Minibinder edits against a Mailhella response regulator

A loop methionine, with its long, flexible, nonpolar side chain, marks the binding site on the target, a response regulator from Mailhella (possibly a single domain of it). All structures and binding outcomes here are computed, not measured.

Target sequence: MEALVITPRPDFWDALRPAFAAHEASLRCVPTLEEGYALLRTSRFDLALLDLDVDTDALRKAAIGVLSINAMVNMASVCGMGEEKFHSAMEGLGLIMDLPRTPDEADIGRLLEALRVIMG

Starting binder, 80 residues: NKKKLLRKALRLLMEFKRLVHKLSPEDRDYYEEQFNEIHRAFIKIIEGADDDEDEEEIMEKKLDKMSELVKELKEHLAKR

Predicted starting complex, target first:
């Protein structure tokens, strides 16, 4: 299982690598949407984590960008927005969940367990 | 309205993703490319976001194509 993490804070995600490894997952961090899109065109990822410090309209556009390249990639956001706002803003795009702004090991476990159910 | 069509497309996508993992890598690449092409055209129309009845008709035709591809994949898997 391989995750792409689009994030301005790679050191934060580097610290979570053991949590991913405990669920037999690896991650690749990139600093920009453009670099993330380039990797999505050339490599397979099971998950794209959108750790973007942007408003909901920009997050929606980023998710549509991922889907336009490969609809098979599962997505999650890392914004800590409320459930109602998340469902309203991101409805129909199939994001698995929205993680807290500072997810911990339990949050990663919940995400990866949900992903394994979807993948079957 | 467009929200209902989005929900239907998502349901088809999720069903397609569950089935395609059962294929050989070569068959999976073939079916994924076909689904992605149809879905890309669908999601492009959604981004446009006009209340044009012609756009909804095009979206429904793309949904029909996605549904037919899922049916074809089910039949292919059943032969194995």
């Amino acid at each position: 299982m391989e995750a792409l993490v689009i994030t301005p804070r790679p050191d934060f995600w580097d610290a979570l690598r053991p949590a991913f490894a405990a669920h037999e997952a690896s991650l690749r961090c990139v600093p920009t949407l453009e670099e993330g899109y380039a990797l999505l065109r050339t490599s397979r990822f099971d998950l794209a984590l959108l750790d973007l410090d942007v408003d909901t309209d920009a997050l929606r556009k980023a998710a549509i960008g991922v889907l336009s390249i490969n609809a098979m990639v599962n997505m999650a956001s890392v914004c800590g927005m409320g459930e109602e706002k998340f469902h309203s803003a991101m409805e129909g795009l199939g994001l698995i969940m929205d993680l807290p702004r500072t997810p911990d090991e339990a949050d990663i476990g919940r995400l990866l367990e949900a992903l394994r159910v979807i993948m079957g | 309205n467009k929200k209902k069509l989005l929900r239907k497309a998502l349901r088809l996508l999720m069903e397609f993703k569950r089935l395609v993992h059962k294929l050989s890598p070569e068959d999976r690449d073939y079916y994924e490319e076909q689904f992605n092409e149809i879905h890309r055209a669908f999601i492009k129309i959604i981004e446009g976001a006009d209340d044009d009845e012609d756009e909804e008709e095009i979206m429904e035709k793309k949904l029909d194509k996605m549904s037919e591809l899922v049916k074809e994949l089910k039949e292919h898997l059943a032969k194995r």

That methionine is the target's M72, and binder residues F16, K17, E32 and F35 gather around it. The binder's first helix also lies along the target's loop from E91 to G94 and reaches I118. Its second helix runs from the target's R44, past N70 and A71, to the target helix carrying I64, L67 and S68. Each round edits the parent sequence, meaning the best design so far, and is compared with it.

Round 1. With K17Q and N36Q, the binder is predicted to hold the target far less firmly. In the parent sequence, K17 on the first helix hydrogen bonds to the target's N74 and M72 backbone, while N36 on the second bonds to the target's N70 and A71 backbone. The variant has no reliable modelled placement, so what the glutamines do is unknown.

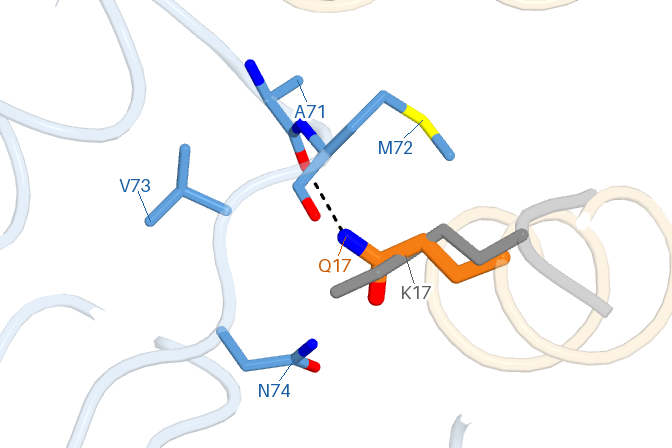
Binder edit K17Q, with the old side chain in gray, the new one in orange, and target residues A71, M72, V73 and N74 in blue. Each close-up shows one of several predicted models, with close polar atoms joined by dashes; the text counts only contacts that most of the models share.

Round 2. Should K17R and R40N be made, recognition of the target is expected to deteriorate sharply. R17 keeps the bond to the target's N74 and finds the backbone of A71 and V73. On the second helix, N40 still touches the target's S68 but lacks arginine's bonds to the S68 and I69 backbone. Asparagine may be too short, though either edit could be responsible.

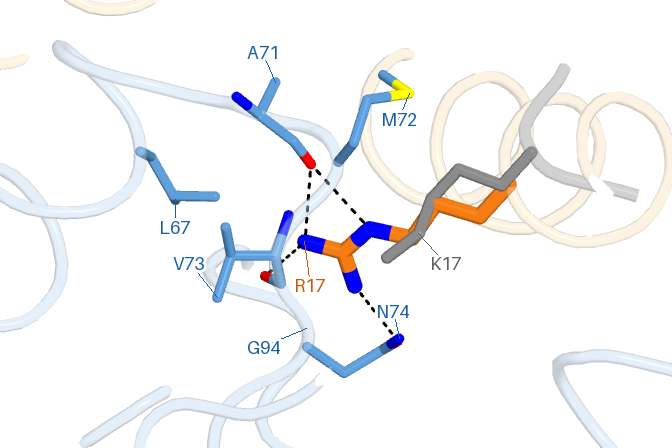
Binder edit K17R beside target residues A71, M72, V73 and N74.

Round 3. Versus the parent sequence, the variant with L6F and R40L is predicted to bind far worse. The edits replace a first-helix leucine resting on the target's G92 and the arginine bonded to the target's S68 and I69. No dependable complex emerges, although a leucine side chain could not supply those hydrogen bonds in any arrangement.

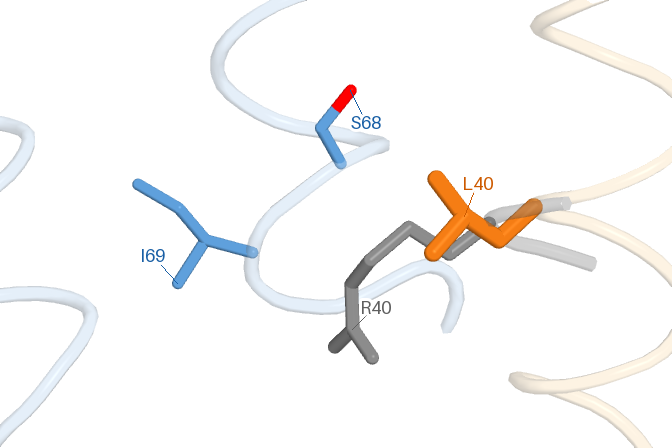
Binder edit R40L with target residues S68 and I69.

Round 4. R7W with R28G: a much worse predicted binder. The first-helix R7 loses its salt bridge to the target's E91, and neither new residue makes lasting contact. Removing R28 ends a like-charge pairing with the target's R44, but glycine may destabilize the second helix. Binder residues L13 and F16 also come away from the target's A71 and M72.

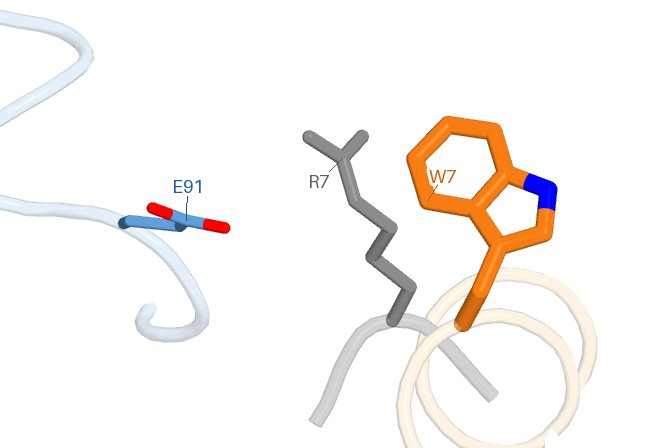
Binder edit R7W with target residue E91.

Round 5. With L6K and R18V, the modelled binder holds the target less firmly. K6 gives up leucine's contact with the target's G92 and brings a positive charge near the target's R60, a plausible source of repulsion. Binder position 18, also on the first helix, only grazes the target's I118 before and after.

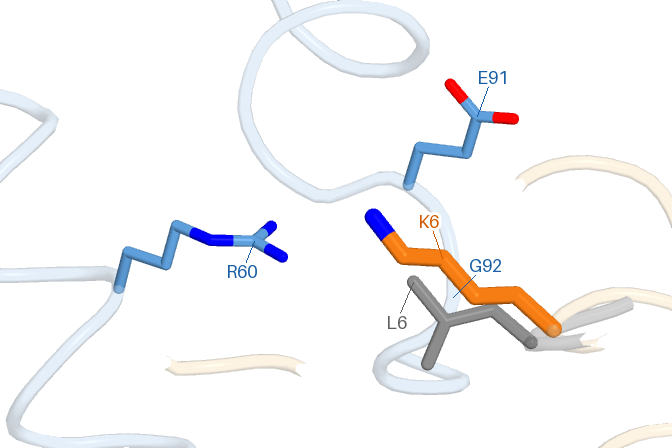
Binder edit L6K with target residues R60, E91 and G92.

Round 6. Should K17R and N36Q be made, predicted recognition deteriorates greatly. R17 again bonds to the target's A71, V73 and N74 in place of lysine's M72 and N74 bonds. Q36 keeps the bond to the target's A71 backbone but merely rests against N70. The longer side chains may fit this loop less exactly, though the contacts hardly explain so large a loss.

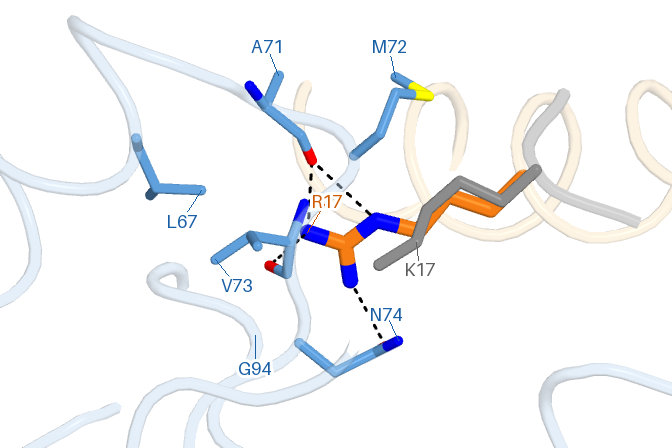
Binder edit K17R with target residues L67, A71 to N74, and G94.

Round 7. Versus the parent sequence, the L13F and E32V variant binds worse in the prediction. On the first helix, F13 does not keep leucine's contact with the target's A71. On the second, V32 stays against the target's M72 but cannot form glutamate's salt bridge to R44. The salt bridges of binder residues R7 and D29 also disappear, so lost charge pairing may contribute.

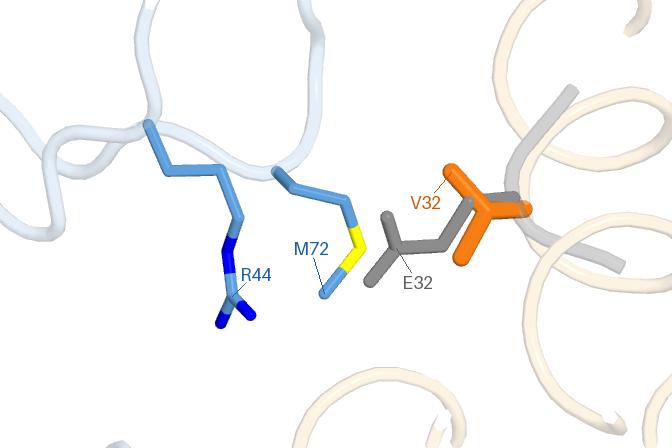
Binder edit E32V with target residues R44 and M72.

Round 8. N36Q with I43L: a worse binder, as computed. Q36 trades the hydrogen bond to the target's N70 for bonds to the L67 and S68 backbone, keeping A71. Further along the second helix, L43 settles on the target's L67, which isoleucine only brushed, while binder F35 leaves the target's M72. The added contacts apparently do not repay those displaced.

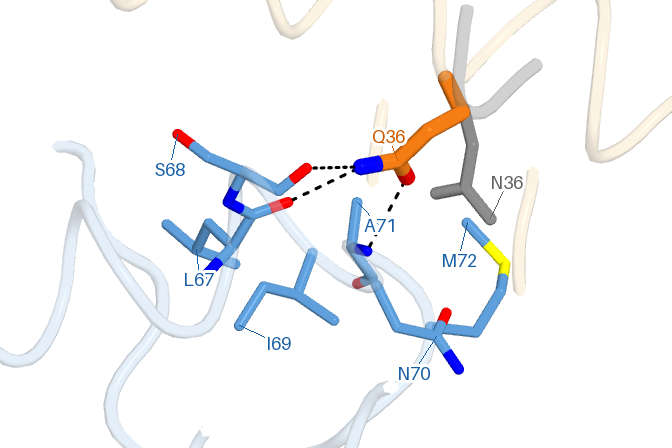
Binder edit N36Q with the target segment from L67 to M72.

Round 9. With L6F and F16L, the binder is expected to hold the target much less firmly. The original side chains lie against the target's G92 and M72 respectively, and neither replacement keeps a stable contact. Binder residues R7, L10 and L13 lose contacts too, while V20 gains the target's M72, suggesting that the first helix shifts.

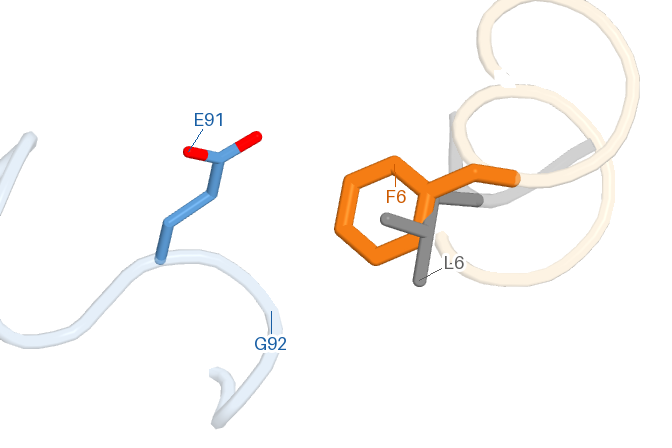
Binder edit L6F near target residues E91 and G92, with the old binder superimposed on the new pose.

Round 10. Should D29S and R40L be made, recognition is predicted to fall steeply. These second-helix edits remove the charge that pairs with the target's R44 and the side chain that bonds to the target's S68 and I69 backbone. The variant cannot be placed with confidence, so blaming those losses is an inference.

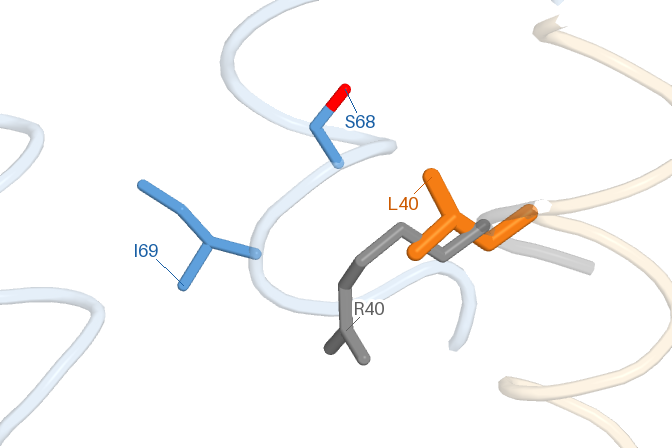
Binder edit R40L beside the target's S68 and I69.

Round 11. Versus the parent sequence, the design with E32L and E47R is computed to bind far worse. Beforehand, E32 pairs with the target's R44 and touches M72, and E47, further down the second helix, leans on the target's I64. The bound arrangement becomes uncertain. Losing the salt bridge may matter, but the charge reversal could too.

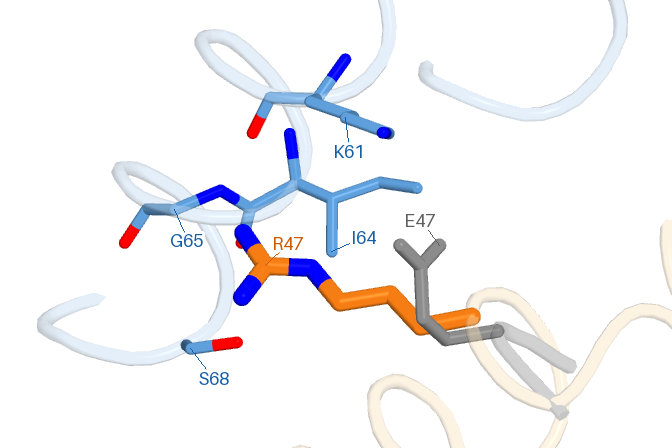
Binder edit E47R near target residues K61, I64, G65 and S68, with the variant superimposed on the earlier design's pose.

Round 12. L10Q with E32R: a worse binder by prediction. On the first helix, Q10 keeps leucine's contacts with the target's G92 and G94 and adds a hydrogen bond to the G92 backbone. R32 still touches the target's M72 but faces R44 with a like charge. Replacing attraction with repulsion seems the likelier cost.

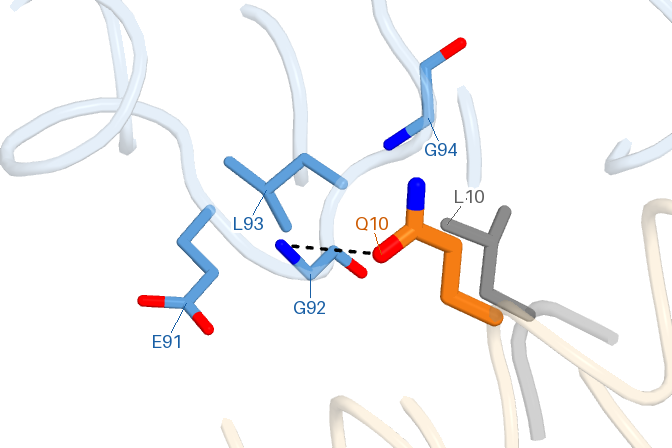
Binder edit L10Q with the target loop from E91 to G94.

Round 13. With K3R and L10V, the binder is predicted to hold the target more firmly. Near the start of the first helix, K3 scarcely reaches the target's E91, whereas R3 lies against it and forms a salt bridge. V10 keeps contact with the target's G92 and G94, and binder M14 now meets G94 too. Glycines leave backbone exposed, which may suit a compact valine, but the credit cannot be divided. Both edits enter the parent sequence.

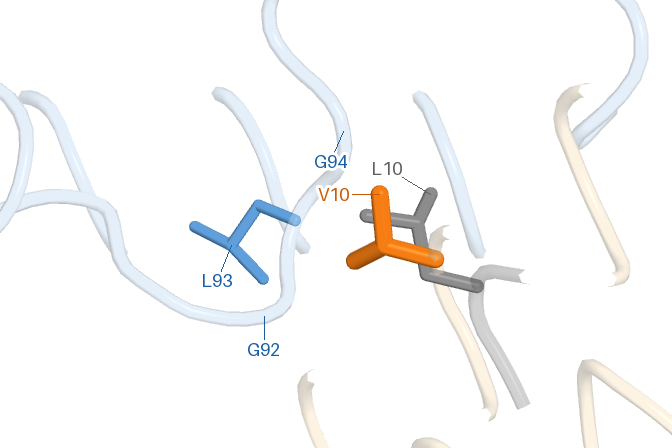
Binder edit L10V with target residues G92, L93 and G94.

Round 14. Should L6E and R40K be made, modelled recognition deteriorates severely. E6 only skims the target's G92, where leucine sat, and puts a negative charge near the target's E91. K40 keeps arginine's charge without its bonds to the target's S68 and I69 backbone, suggesting that charge alone is insufficient there. Binder R3 also stops lying against the target's E91.

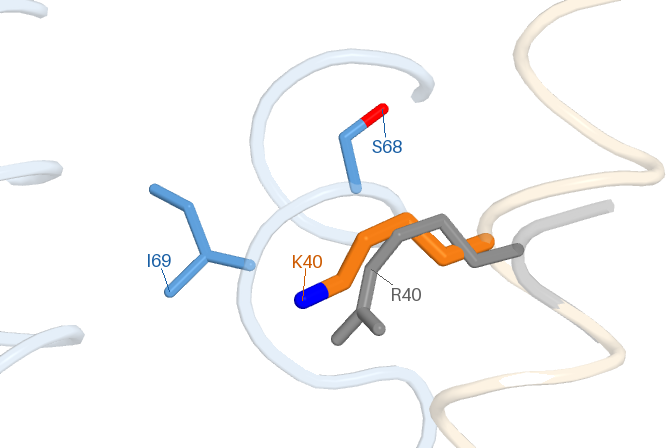
Binder edit R40K with target residues S68 and I69.

Round 15. Versus the parent sequence, the M14F and H21K variant is predicted to bind better. Both edits sit on the first helix. Where M14 meets the target's G94, F14 also covers I96 and I118, nonpolar side chains that plausibly suit a broad ring. K21 retains histidine's contact with the target's M119 and adds a bond to its backbone. Either or both may help, and both join the parent sequence.

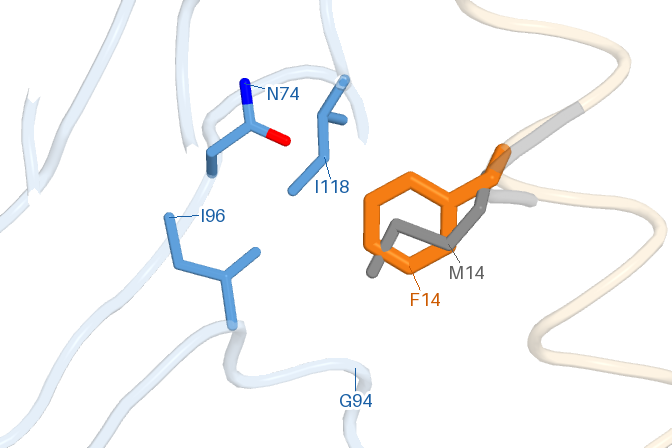
Binder edit M14F with target residues N74, G94, I96 and I118.

Round 16. V10H with E32I: a far worse modelled binder. H10 keeps valine's contact with the target's G94 but loses G92, and binder F14 comes off the target's G94 and I96, perhaps because histidine crowds the loop. I32 remains on the target's M72 without the salt bridge to R44. New backbone bonds from binder residues K21 and R40 do not appear to compensate.

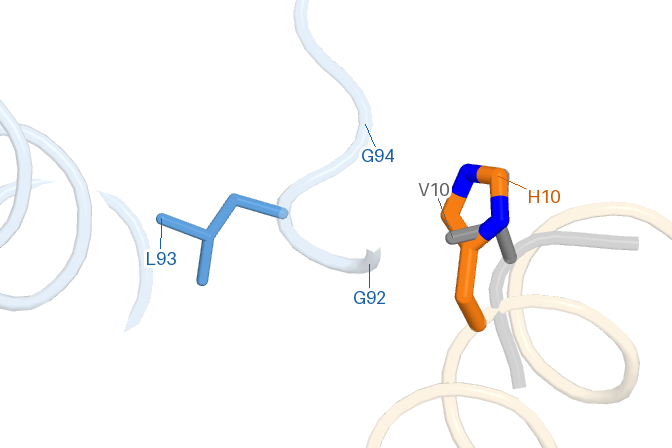
Binder edit V10H with target residues G92, L93 and G94.

Round 17. With R3K and V10A, the binder is computed to hold the target less firmly. K3 touches the target's E91 without arginine's salt bridge, and A10 reaches the target's G92 but no longer G94. Binder residues L6 and F14 lose the target's G92 and I96 respectively. Alanine may be too small, though the lost charge pair could equally explain the result.

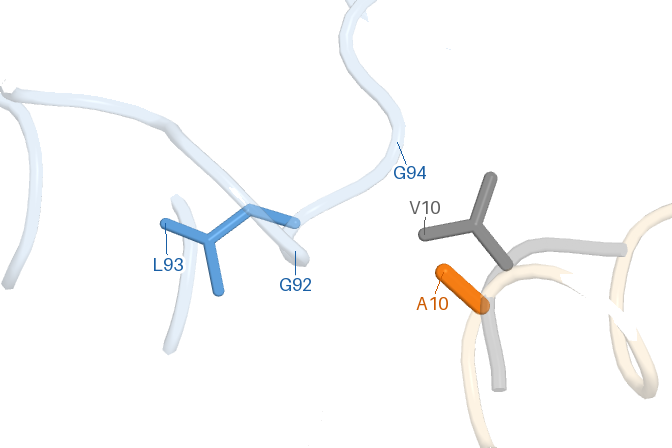
Binder edit V10A with target residues G92, L93 and G94.

Round 18. Should K17I and R40I be made, recognition is expected to deteriorate drastically. In the parent sequence, K17 lies on the target's M72 and bonds to N74, while R40 bonds to the target's S68 backbone. Isoleucine side chains cannot make such bonds, which may be why no trustworthy bound structure results.

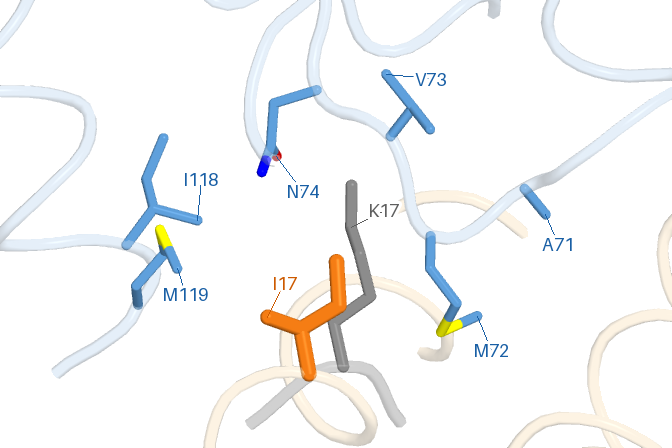
Binder edit K17I with target residues A71 to N74, I118 and M119.

The best design overall carries K3R, L10V, M14F and H21K. It is predicted to bind better than the starting binder, and its interface is modelled with confidence.

Final sequence: NKRKLLRKAVRLLFEFKRLVKKLSPEDRDYYEEQFNEIHRAFIKIIEGADDDEDEEEIMEKKLDKMSELVKELKEHLAKR

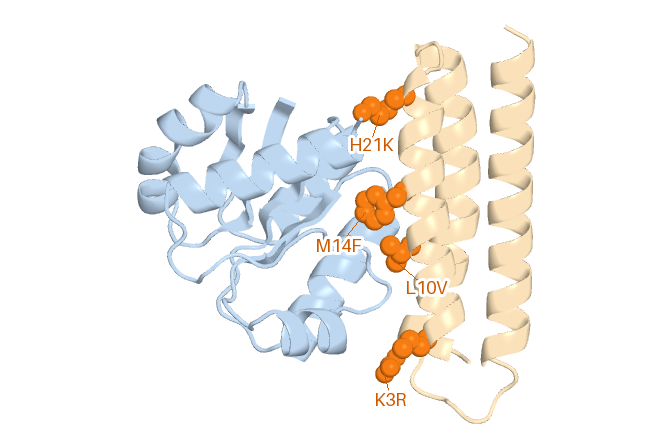
The final complex, with the target in pale blue, the binder in pale orange, and side chains that differ from the start as orange spheres.

On the binder's first helix, the predictions favor arginines at positions 3 and 7 to pair with the target's E91, and leucine at 6 with a compact valine at 10 against the target's glycine-bearing loop. They also favor phenylalanine at 14 over the target's G94, I96 and I118, and lysine at 21 reaching the target's M119 backbone. In the middle, binder residues L13, F16 and F35 supply nonpolar cover for the target's A71 and M72, and lysine at binder position 17 bonds to the target's N74.

On the second helix, the predictions favor acidic side chains at 29 and 32 facing the target's R44, asparagine at 36 for the target's N70 and A71, and arginine at 40 for the backbone at the target's S68. Binder residues H39, I43 and E47 cover the target's I64 and L67. Every variant that replaces binder K17 or R40 is predicted to bind far worse, although edits always come in pairs, so each single-position preference is an inference. The predictions argue against a charged or aromatic residue at binder position 6, a nonpolar or positive one at 32, glutamine at 36, and trading away the hydrogen-bonding side chains at 17 and 40, even for others of the same charge.